Scientist: The binder covers a patch of acidic and aromatic side chains, mostly on the strands and loops of a CDI immunity protein domain-containing protein from Paenibacillus. It is an antibody Fv with heavy (HC) and light (LC) chains, each numbered sequentially.

The target is: MDYDNEKNRKMVLSYYKVLGDDRFLTILDSYSKAEGYGVEAVWCVFAHEFKSWEEDYFGDTGVIYFFDYPIVPEEESVILDNEVFIKYLKEASAEYLTRHPDQLATVEDYIIRIEKEFVSN

The starting design is: VH: QVQLVQSGAEVKKPGASVKVSCKASGYYLRRYHAHWVRQAPGQGLEWMGRITSILQLLKYAPRLQDRVTMTRDTSTSTVYMELSSLRSEDTAVYYCARSPKHEPPGEYWGQGTTVTVSS VL: DVVMTQSPLSLPVTLGQPASISCKSSQSVLNDDGINSLNWFQQRPGQSPRRLIYEASNRDSGVPDRFSGSGSGTDFTLKISRVEAEDVGVYYCMQHKYDPSTFGQGTRLEIK

Structure prediction before any mutation:
Amino acid sequence: MDYDNEKNRKMVLSYYKVLGDDRFLTILDSYSKAEGYGVEAVWCVFAHEFKSWEEDYFGDTGVIYFFDYPIVPEEESVILDNEVFIKYLKEASAEYLTRHPDQLATVEDYIIRIEKEFVSN
Amino acid sequence: QVQLVQSGAEVKKPGASVKVSCKASGYYLRRYHAHWVRQAPGQGLEWMGRITSILQLLKYAPRLQDRVTMTRDTSTSTVYMELSSLRSEDTAVYYCARSPKHEPPGEYWGQGTTVTVSS
Amino acid sequence: DVVMTQSPLSLPVTLGQPASISCKSSQSVLNDDGINSLNWFQQRPGQSPRRLIYEASNRDSGVPDRFSGSGSGTDFTLKISRVEAEDVGVYYCMQHKYDPSTFGQGTRLEIK
Repeated sequence: MDYDNEKNRKMVLSYYKVLGDDRFLTILDSYSKAEGYGVEAVWCVFAHEFKSWEEDYFGDTGVIYFFDYPIVPEEESVILDNEVFIKYLKEASAEYLTRHPDQLATVEDYIIRIEKEFVSN
Repeated sequence: QVQLVQSGAEVKKPGASVKVSCKASGYYLRRYHAHWVRQAPGQGLEWMGRITSILQLLKYAPRLQDRVTMTRDTSTSTVYMELSSLRSEDTAVYYCARSPKHEPPGEYWGQGTTVTVSS
Repeated sequence: DVVMTQSPLSLPVTLGQPASISCKSSQSVLNDDGINSLNWFQQRPGQSPRRLIYEASNRDSGVPDRFSGSGSGTDFTLKISRVEAEDVGVYYCMQHKYDPSTFGQGTRLEIK
């Protein structure tokens, strides 16, 4: 499965855009606890939140982002492995920091903690 | 308030198809599994299938799998069940129901749709 | 398919007396985490089914405490400690560990 592609990248970056800068640090905090985050029709859920016998189980690692009407015209979802998840998170963080340079230390600390959580080897 | 409102009664001839709708309010369809269950006159309940919450995985009862199609449209908050090649034994009340991801159907049910198949 | 067998199929009960319904599955519905995928439903005359009990013994919200479920694996019981007039209807057990999910035949409870 090729998780790193322009369609997936655009959709995942739009998740952070739709939720907005006011929620960005909250999102990072949730991720540092290995918990997904979402509001209404835009959500993120990690694979470990499912038991293997559950109908929506999609694997032992990774993340799913899902989008619903009215954010998108038809239901969409994007599954990423942990490596691509971190890659796109770092892109979103860089964009956030262009608008909030005073948050650099906070964001870097979160990214280190999130990497430990999802990319342990 | 969570509510599931189904389309009205249908009378069909053998060999025809029927499509029953189930409009949800008070929740996002994508947060819950959607199930269809039917009940022939004077008979018990028969599970027909489900659409899973997140991945939209379809599972149909093997007896019906060649004739049933379940879909959902989150933009109208509506779930559909279509049954083709109708026979007299398909005469039943058809219910939609929802469930949380780990739980069985039936925390909330639609009011039922009577489908009558007669020559 | 997992066969769910209820007994009795007809249950006339005197108002205020206890009632007990048995449900037996042809295969164990106990999951690896110790949870039974077994539910009980009530269907009053002319109405949609209503879930009473999930995971064999947990009452749904708004279900009176006179209803209780017990059992594990293949043998399950629904009890009503004191039957009231509003309890008239058909009761179904249902398993959802195996696809297709399957219901018991139903037990018709009536006040005699």

Colleague: Every structure and effect on binding we discuss comes from computation rather than experiment.

Scientist: Does LC D33Y make the binder less effective?

Colleague: Yes, far less effective in the prediction. This CDR-L1 aspartate forms a salt bridge with target K51, which a neutral tyrosine cannot do. The mutant has no reliable pose, so the cause is uncertain.

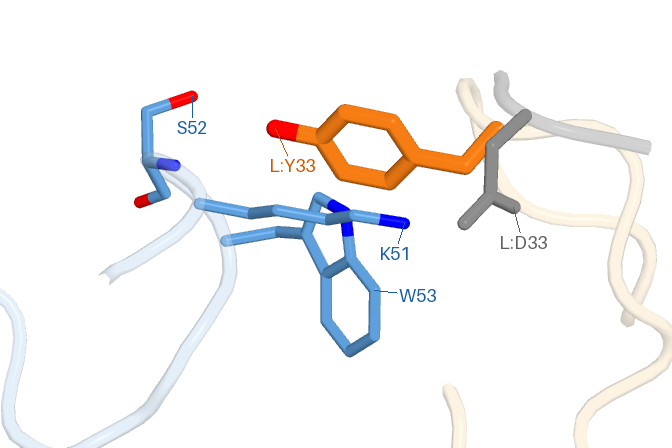
LC D33Y is overlaid on the earlier pose near target K51 and W53, with the old side chain gray, the new one orange and target residues blue. These views use one predicted model apiece and draw its polar contacts as dashes; the text follows the consensus of the predictions, so the two can differ.

Scientist: Rate HC R31K/S53L: helps, hurts, or neutral?

Colleague: Hurts predicted binding badly. In CDR-H1, R31 hydrogen-bonds to the backbone of target E40 and rests against target W43. In CDR-H2, the S53 backbone bonds to target D56. Neither replacement can be placed confidently or blamed alone.

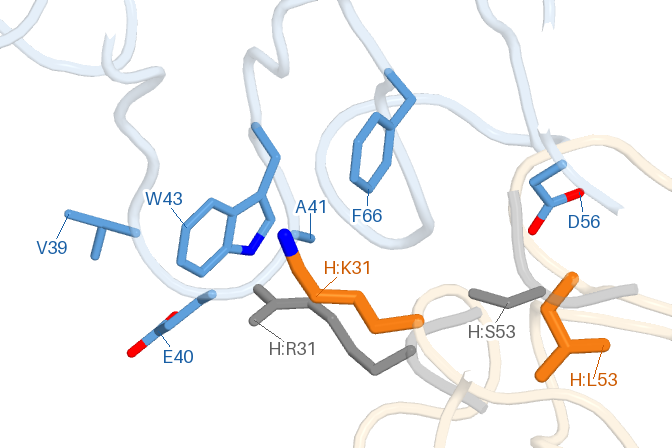
HC R31K/S53L is overlaid on the earlier pose near target E40, W43 and D56.

Scientist: True or false: HC S53K alters binding very little.

Colleague: False; modelled binding deteriorates sharply. The lysine's contacts are unresolved, but a long side chain may fit poorly where the loop's backbone approaches target D56, despite the favorable charge.

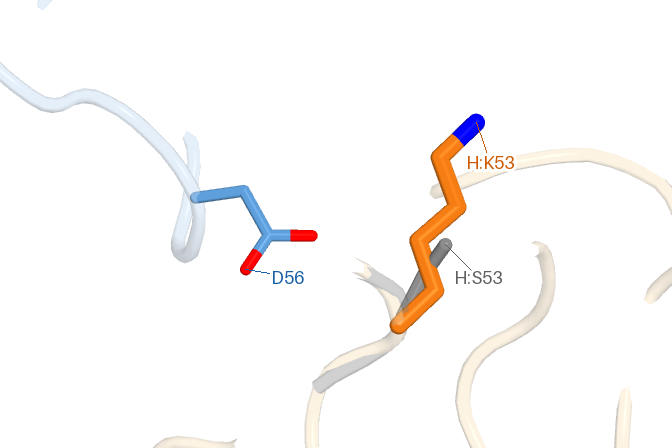
HC S53K is overlaid on the earlier pose beside target D56.

Scientist: Does HC S53G/L57D help or hurt?

Colleague: It is predicted to hurt, and no dependable pose emerges. HC L57 only grazes target E55, and an aspartate there might be repelled. Glycine could still offer a backbone bond to target D56, but this mutant doesn't separate the changes.

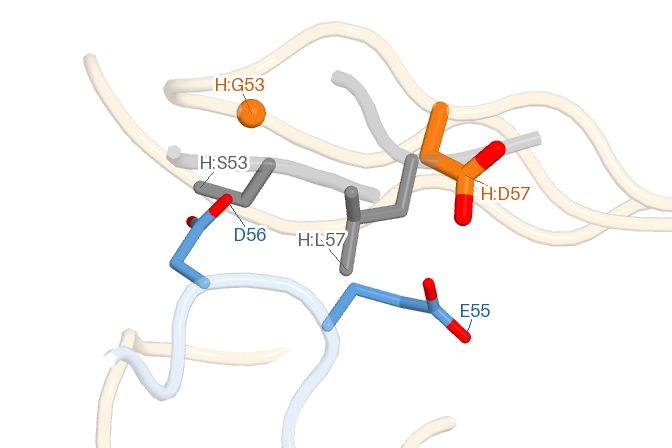
HC S53G/L57D is shown with target E55 and D56.

Scientist: What would you expect from HC R30F/L57Y?

Colleague: Expect much weaker binding, likely. HC R30 lies against target F66, pairs with E75 and hydrogen-bonds to the target backbone at F67 and E76. Phenylalanine cannot supply those polar contacts, though the pose is uncertain and the tyrosine may contribute.

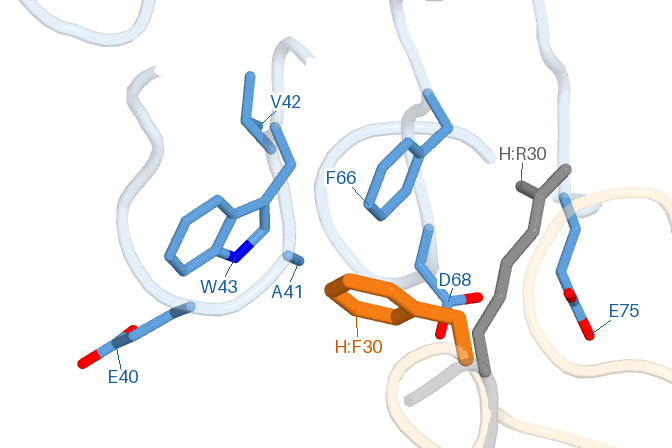
HC R30F is shown with target F66, D68 and E75.

Scientist: Does HC S53Y render the binder less effective?

Colleague: Yes, by prediction. The ring may disturb the backbone bond to target D56, though its placement is unclear. Tyrosine costs less than lysine did, so size alone is an incomplete explanation.

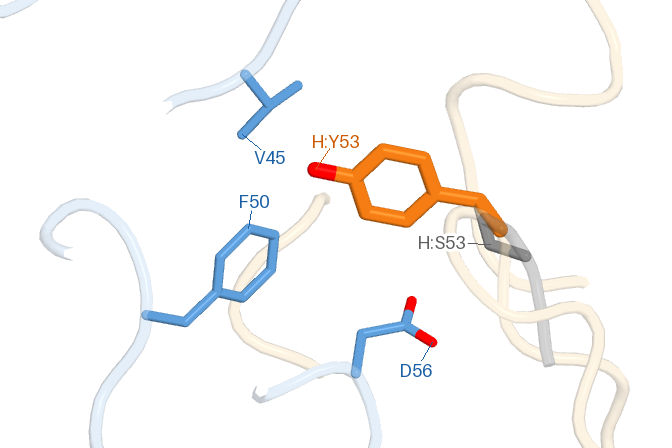
HC S53Y is shown with target V45, F50 and D56.

Scientist: How would you rate HC I54H?

Colleague: It hurts computed binding greatly. HC I54 nestles against target F50, I64 and F66 while its backbone bonds to target D56. Histidine yields no trustworthy pose, and its polar ring probably suits that hydrophobic cluster poorly.

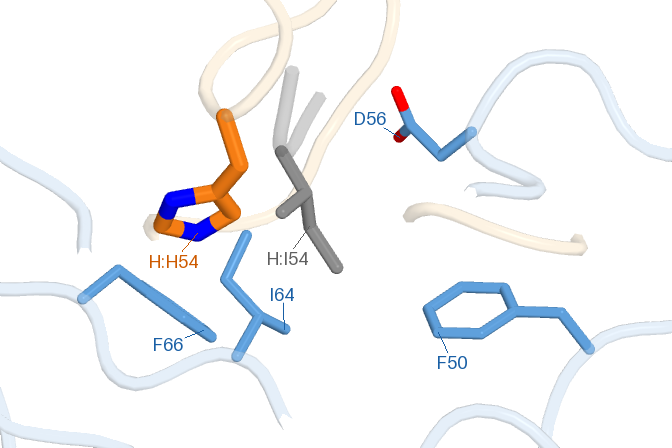
HC I54H is overlaid on the earlier pose among target F50, D56, I64 and F66.

Scientist: True or false: HC I54P makes little difference.

Colleague: False; predicted binding falls steeply. Proline lacks the backbone NH that can donate to target D56, and it constrains the loop. Either could matter, but there is no settled pose to check.

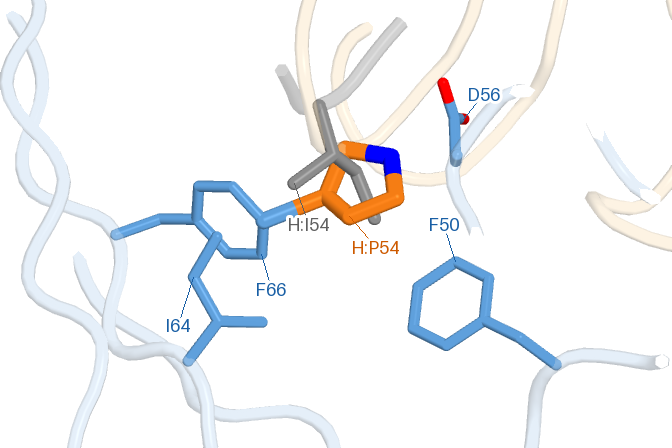
HC I54P is shown with target F50, D56, I64 and F66.

Scientist: Does HC R31F/LC S101Y help or hurt?

Colleague: It helps in the model and becomes the current lead. HC F31 gives up arginine's bond to target E40 but lies against both W43 and F66, a ring among rings. In CDR-L3, Y101 hydrogen-bonds to target E55, where serine had no steady contact. Elsewhere, HC L55 gains target F58 and HC H102 gains target E49 and F50, while HC R30 and K101 each lose a bond to the target backbone. Either change could drive the improvement.

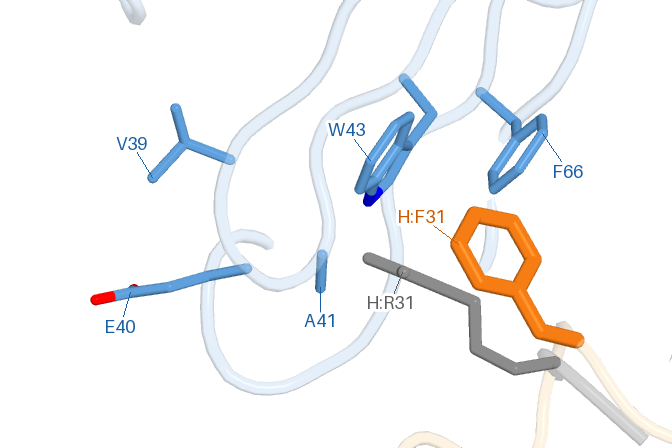
HC R31F is shown with target E40, W43 and F66.

Scientist: What would you expect from HC F31G on that lead?

Colleague: Expect weaker binding, likely. Glycine loses the contacts with target W43 and F66. HC R30 gains bonds to the target backbone but loses a salt bridge to target D68, as LC D33 does to target K51. The ring appears useful, and it stays.

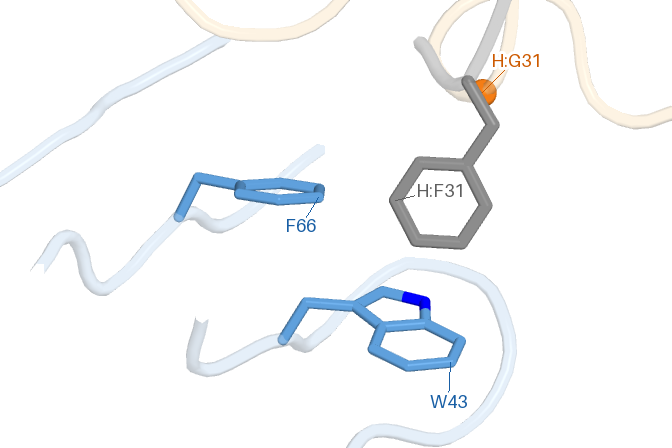
HC F31G is shown with target W43 and F66.

Scientist: Is the binder less effective with LC D33R?

Colleague: Yes, far less, as modelled. In the current lead, LC D33 pairs with target K51 and hydrogen-bonds to target W53. Arginine cannot be placed reliably, but since tyrosine also fares badly, a short acidic side chain seems preferred.

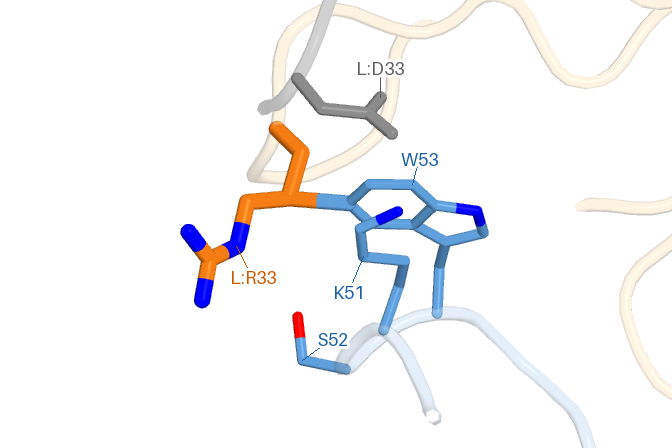
LC D33R is shown with target K51, S52 and W53.

Scientist: Rate HC T52H/LC N31Y: helps, hurts, or neutral?

Colleague: Hurts severely, the prediction says. HC T52 sits against target E55 and hydrogen-bonds to D56, while LC N31 touches target W53. Larger rings might crowd either site, but the new arrangement is unresolved.

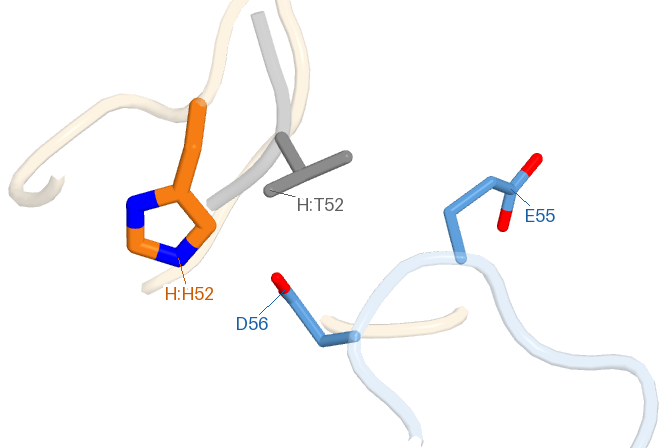
HC T52H is overlaid on the earlier pose beside target E55 and D56.

Scientist: True or false: HC Y28L/I54N binds much like the current lead.

Colleague: False; computed binding is far weaker, with no dependable pose. HC Y28 now contacts target A41, W43 and F66 and hydrogen-bonds to D68. Leucine lacks its ring and hydroxyl, while asparagine makes the hydrophobic HC position 54 polar. Both changes could contribute.

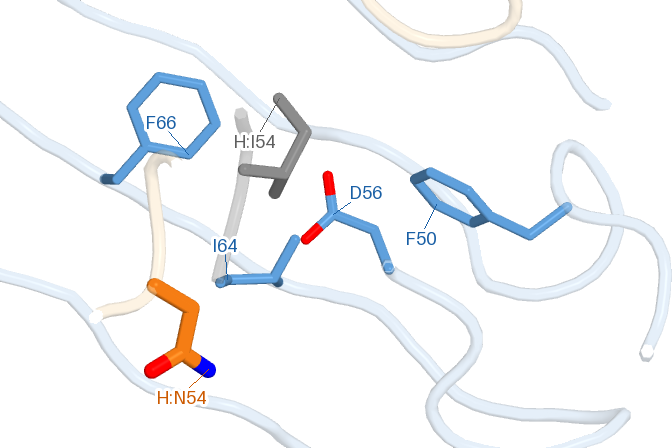
HC I54N is overlaid on the earlier pose among target F50, D56, I64 and F66.

Scientist: Does HC H33F help or hurt?

Colleague: It is predicted to hurt a great deal. This CDR-H1 histidine only brushes target E55 and D56, and phenylalanine's position is uncertain, so the contacts don't explain so large a loss.

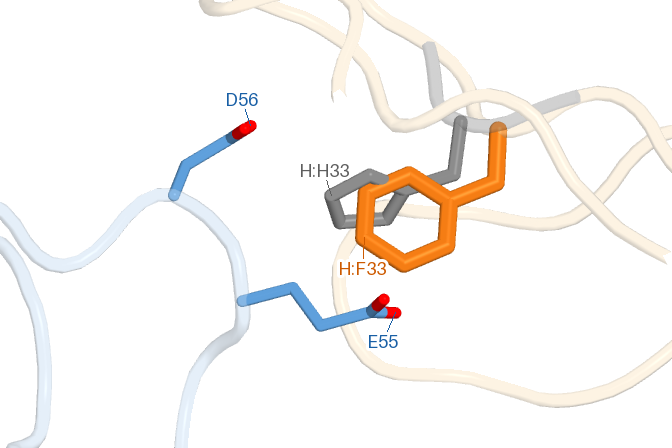
HC H33F is shown with target E55 and D56.

Scientist: What would you expect from HC S53G/LC S37F?

Colleague: Expect stronger binding, probably, and both changes join the current lead. HC G53 keeps the backbone bond to target D56. In CDR-L1, F37 settles against target W53, where serine had no lasting contact. LC I35 also reaches that tryptophan as LC N31 leaves it. LC D33 loses its salt bridge to target K51, so that pairing seems dispensable here. The aromatic contact is a plausible reason for the gain, but neither change appears alone.

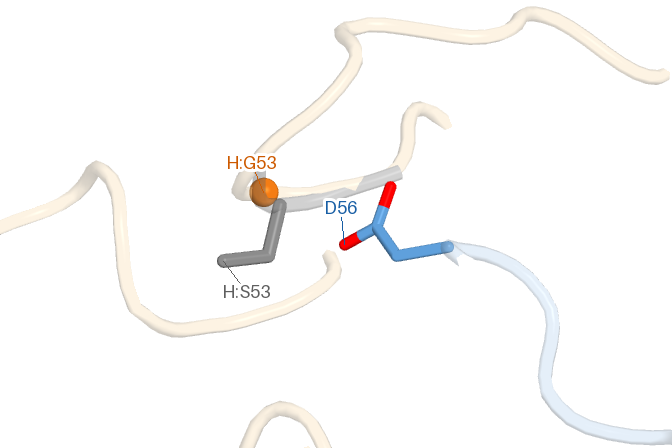
HC S53G is shown with target D56.

Scientist: Does HC K101V make the binder less effective?

Colleague: No, it is predicted to be more effective, and the change is kept. In CDR-H3, lysine leans on target F50, whereas valine only skims target E54, E55 and D56. HC R30 gains packing against target D68 as HC T74 loses it. These shifts don't clearly explain the improvement.

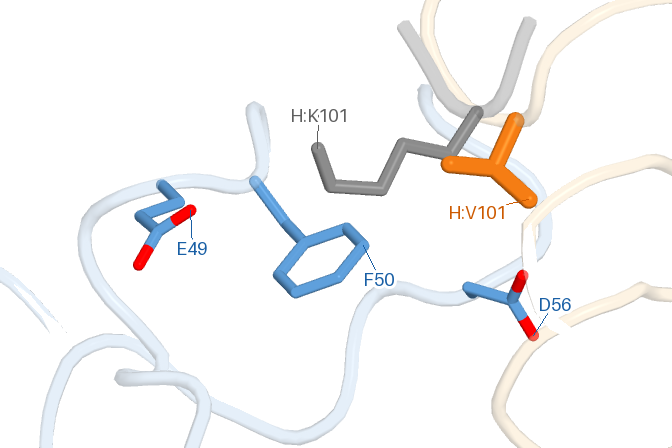
HC K101V is shown with target E49, F50 and D56.

Scientist: Which design comes out best overall?

Colleague: The one carrying HC R31F/S53G/K101V and LC S37F/S101Y. Its predicted binding is far better than the starting design's, and its interface is modelled with confidence.

Its sequence is: VH: QVQLVQSGAEVKKPGASVKVSCKASGYYLRFYHAHWVRQAPGQGLEWMGRITGILQLLKYAPRLQDRVTMTRDTSTSTVYMELSSLRSEDTAVYYCARSPVHEPPGEYWGQGTTVTVSS VL: DVVMTQSPLSLPVTLGQPASISCKSSQSVLNDDGINFLNWFQQRPGQSPRRLIYEASNRDSGVPDRFSGSGSGTDFTLKISRVEAEDVGVYYCMQHKYDPYTFGQGTRLEIK

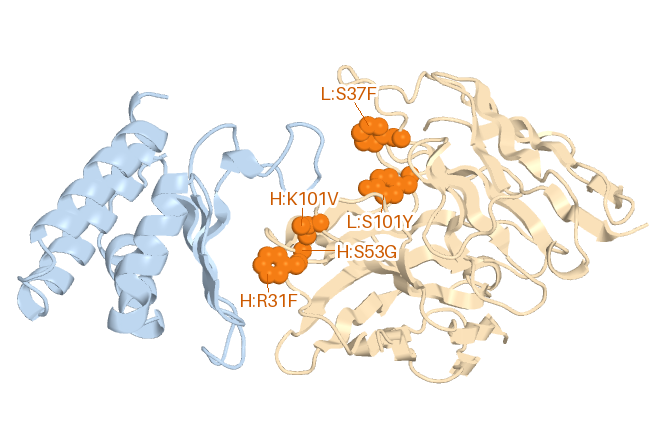
The whole final complex shows the target in pale blue and the binder in pale orange, with side chains that differ from the start as orange spheres.

Scientist: So what does this target want from a binder?

Colleague: The predictions favor a CDR-H2 that grips target D56 through HC T52 and the backbone of HC positions 53 to 55, with a small residue at 53 and isoleucine at 54 against target F50, I64 and F66. They favor aromatics at HC 28 and 31 around target F66, and at LC 37 against target W53. Polar partners meet the target's acids: HC R30 at D68, framework HC R72 at E75, and LC Y101 at E55. Valine is preferred to lysine at HC 101, so an acidic surface doesn't reward positive charge everywhere.

They disfavor large side chains at HC 53, polar residues or proline at HC 54, glycine at HC 31, phenylalanine at HC 33, and tyrosine or arginine in place of LC D33.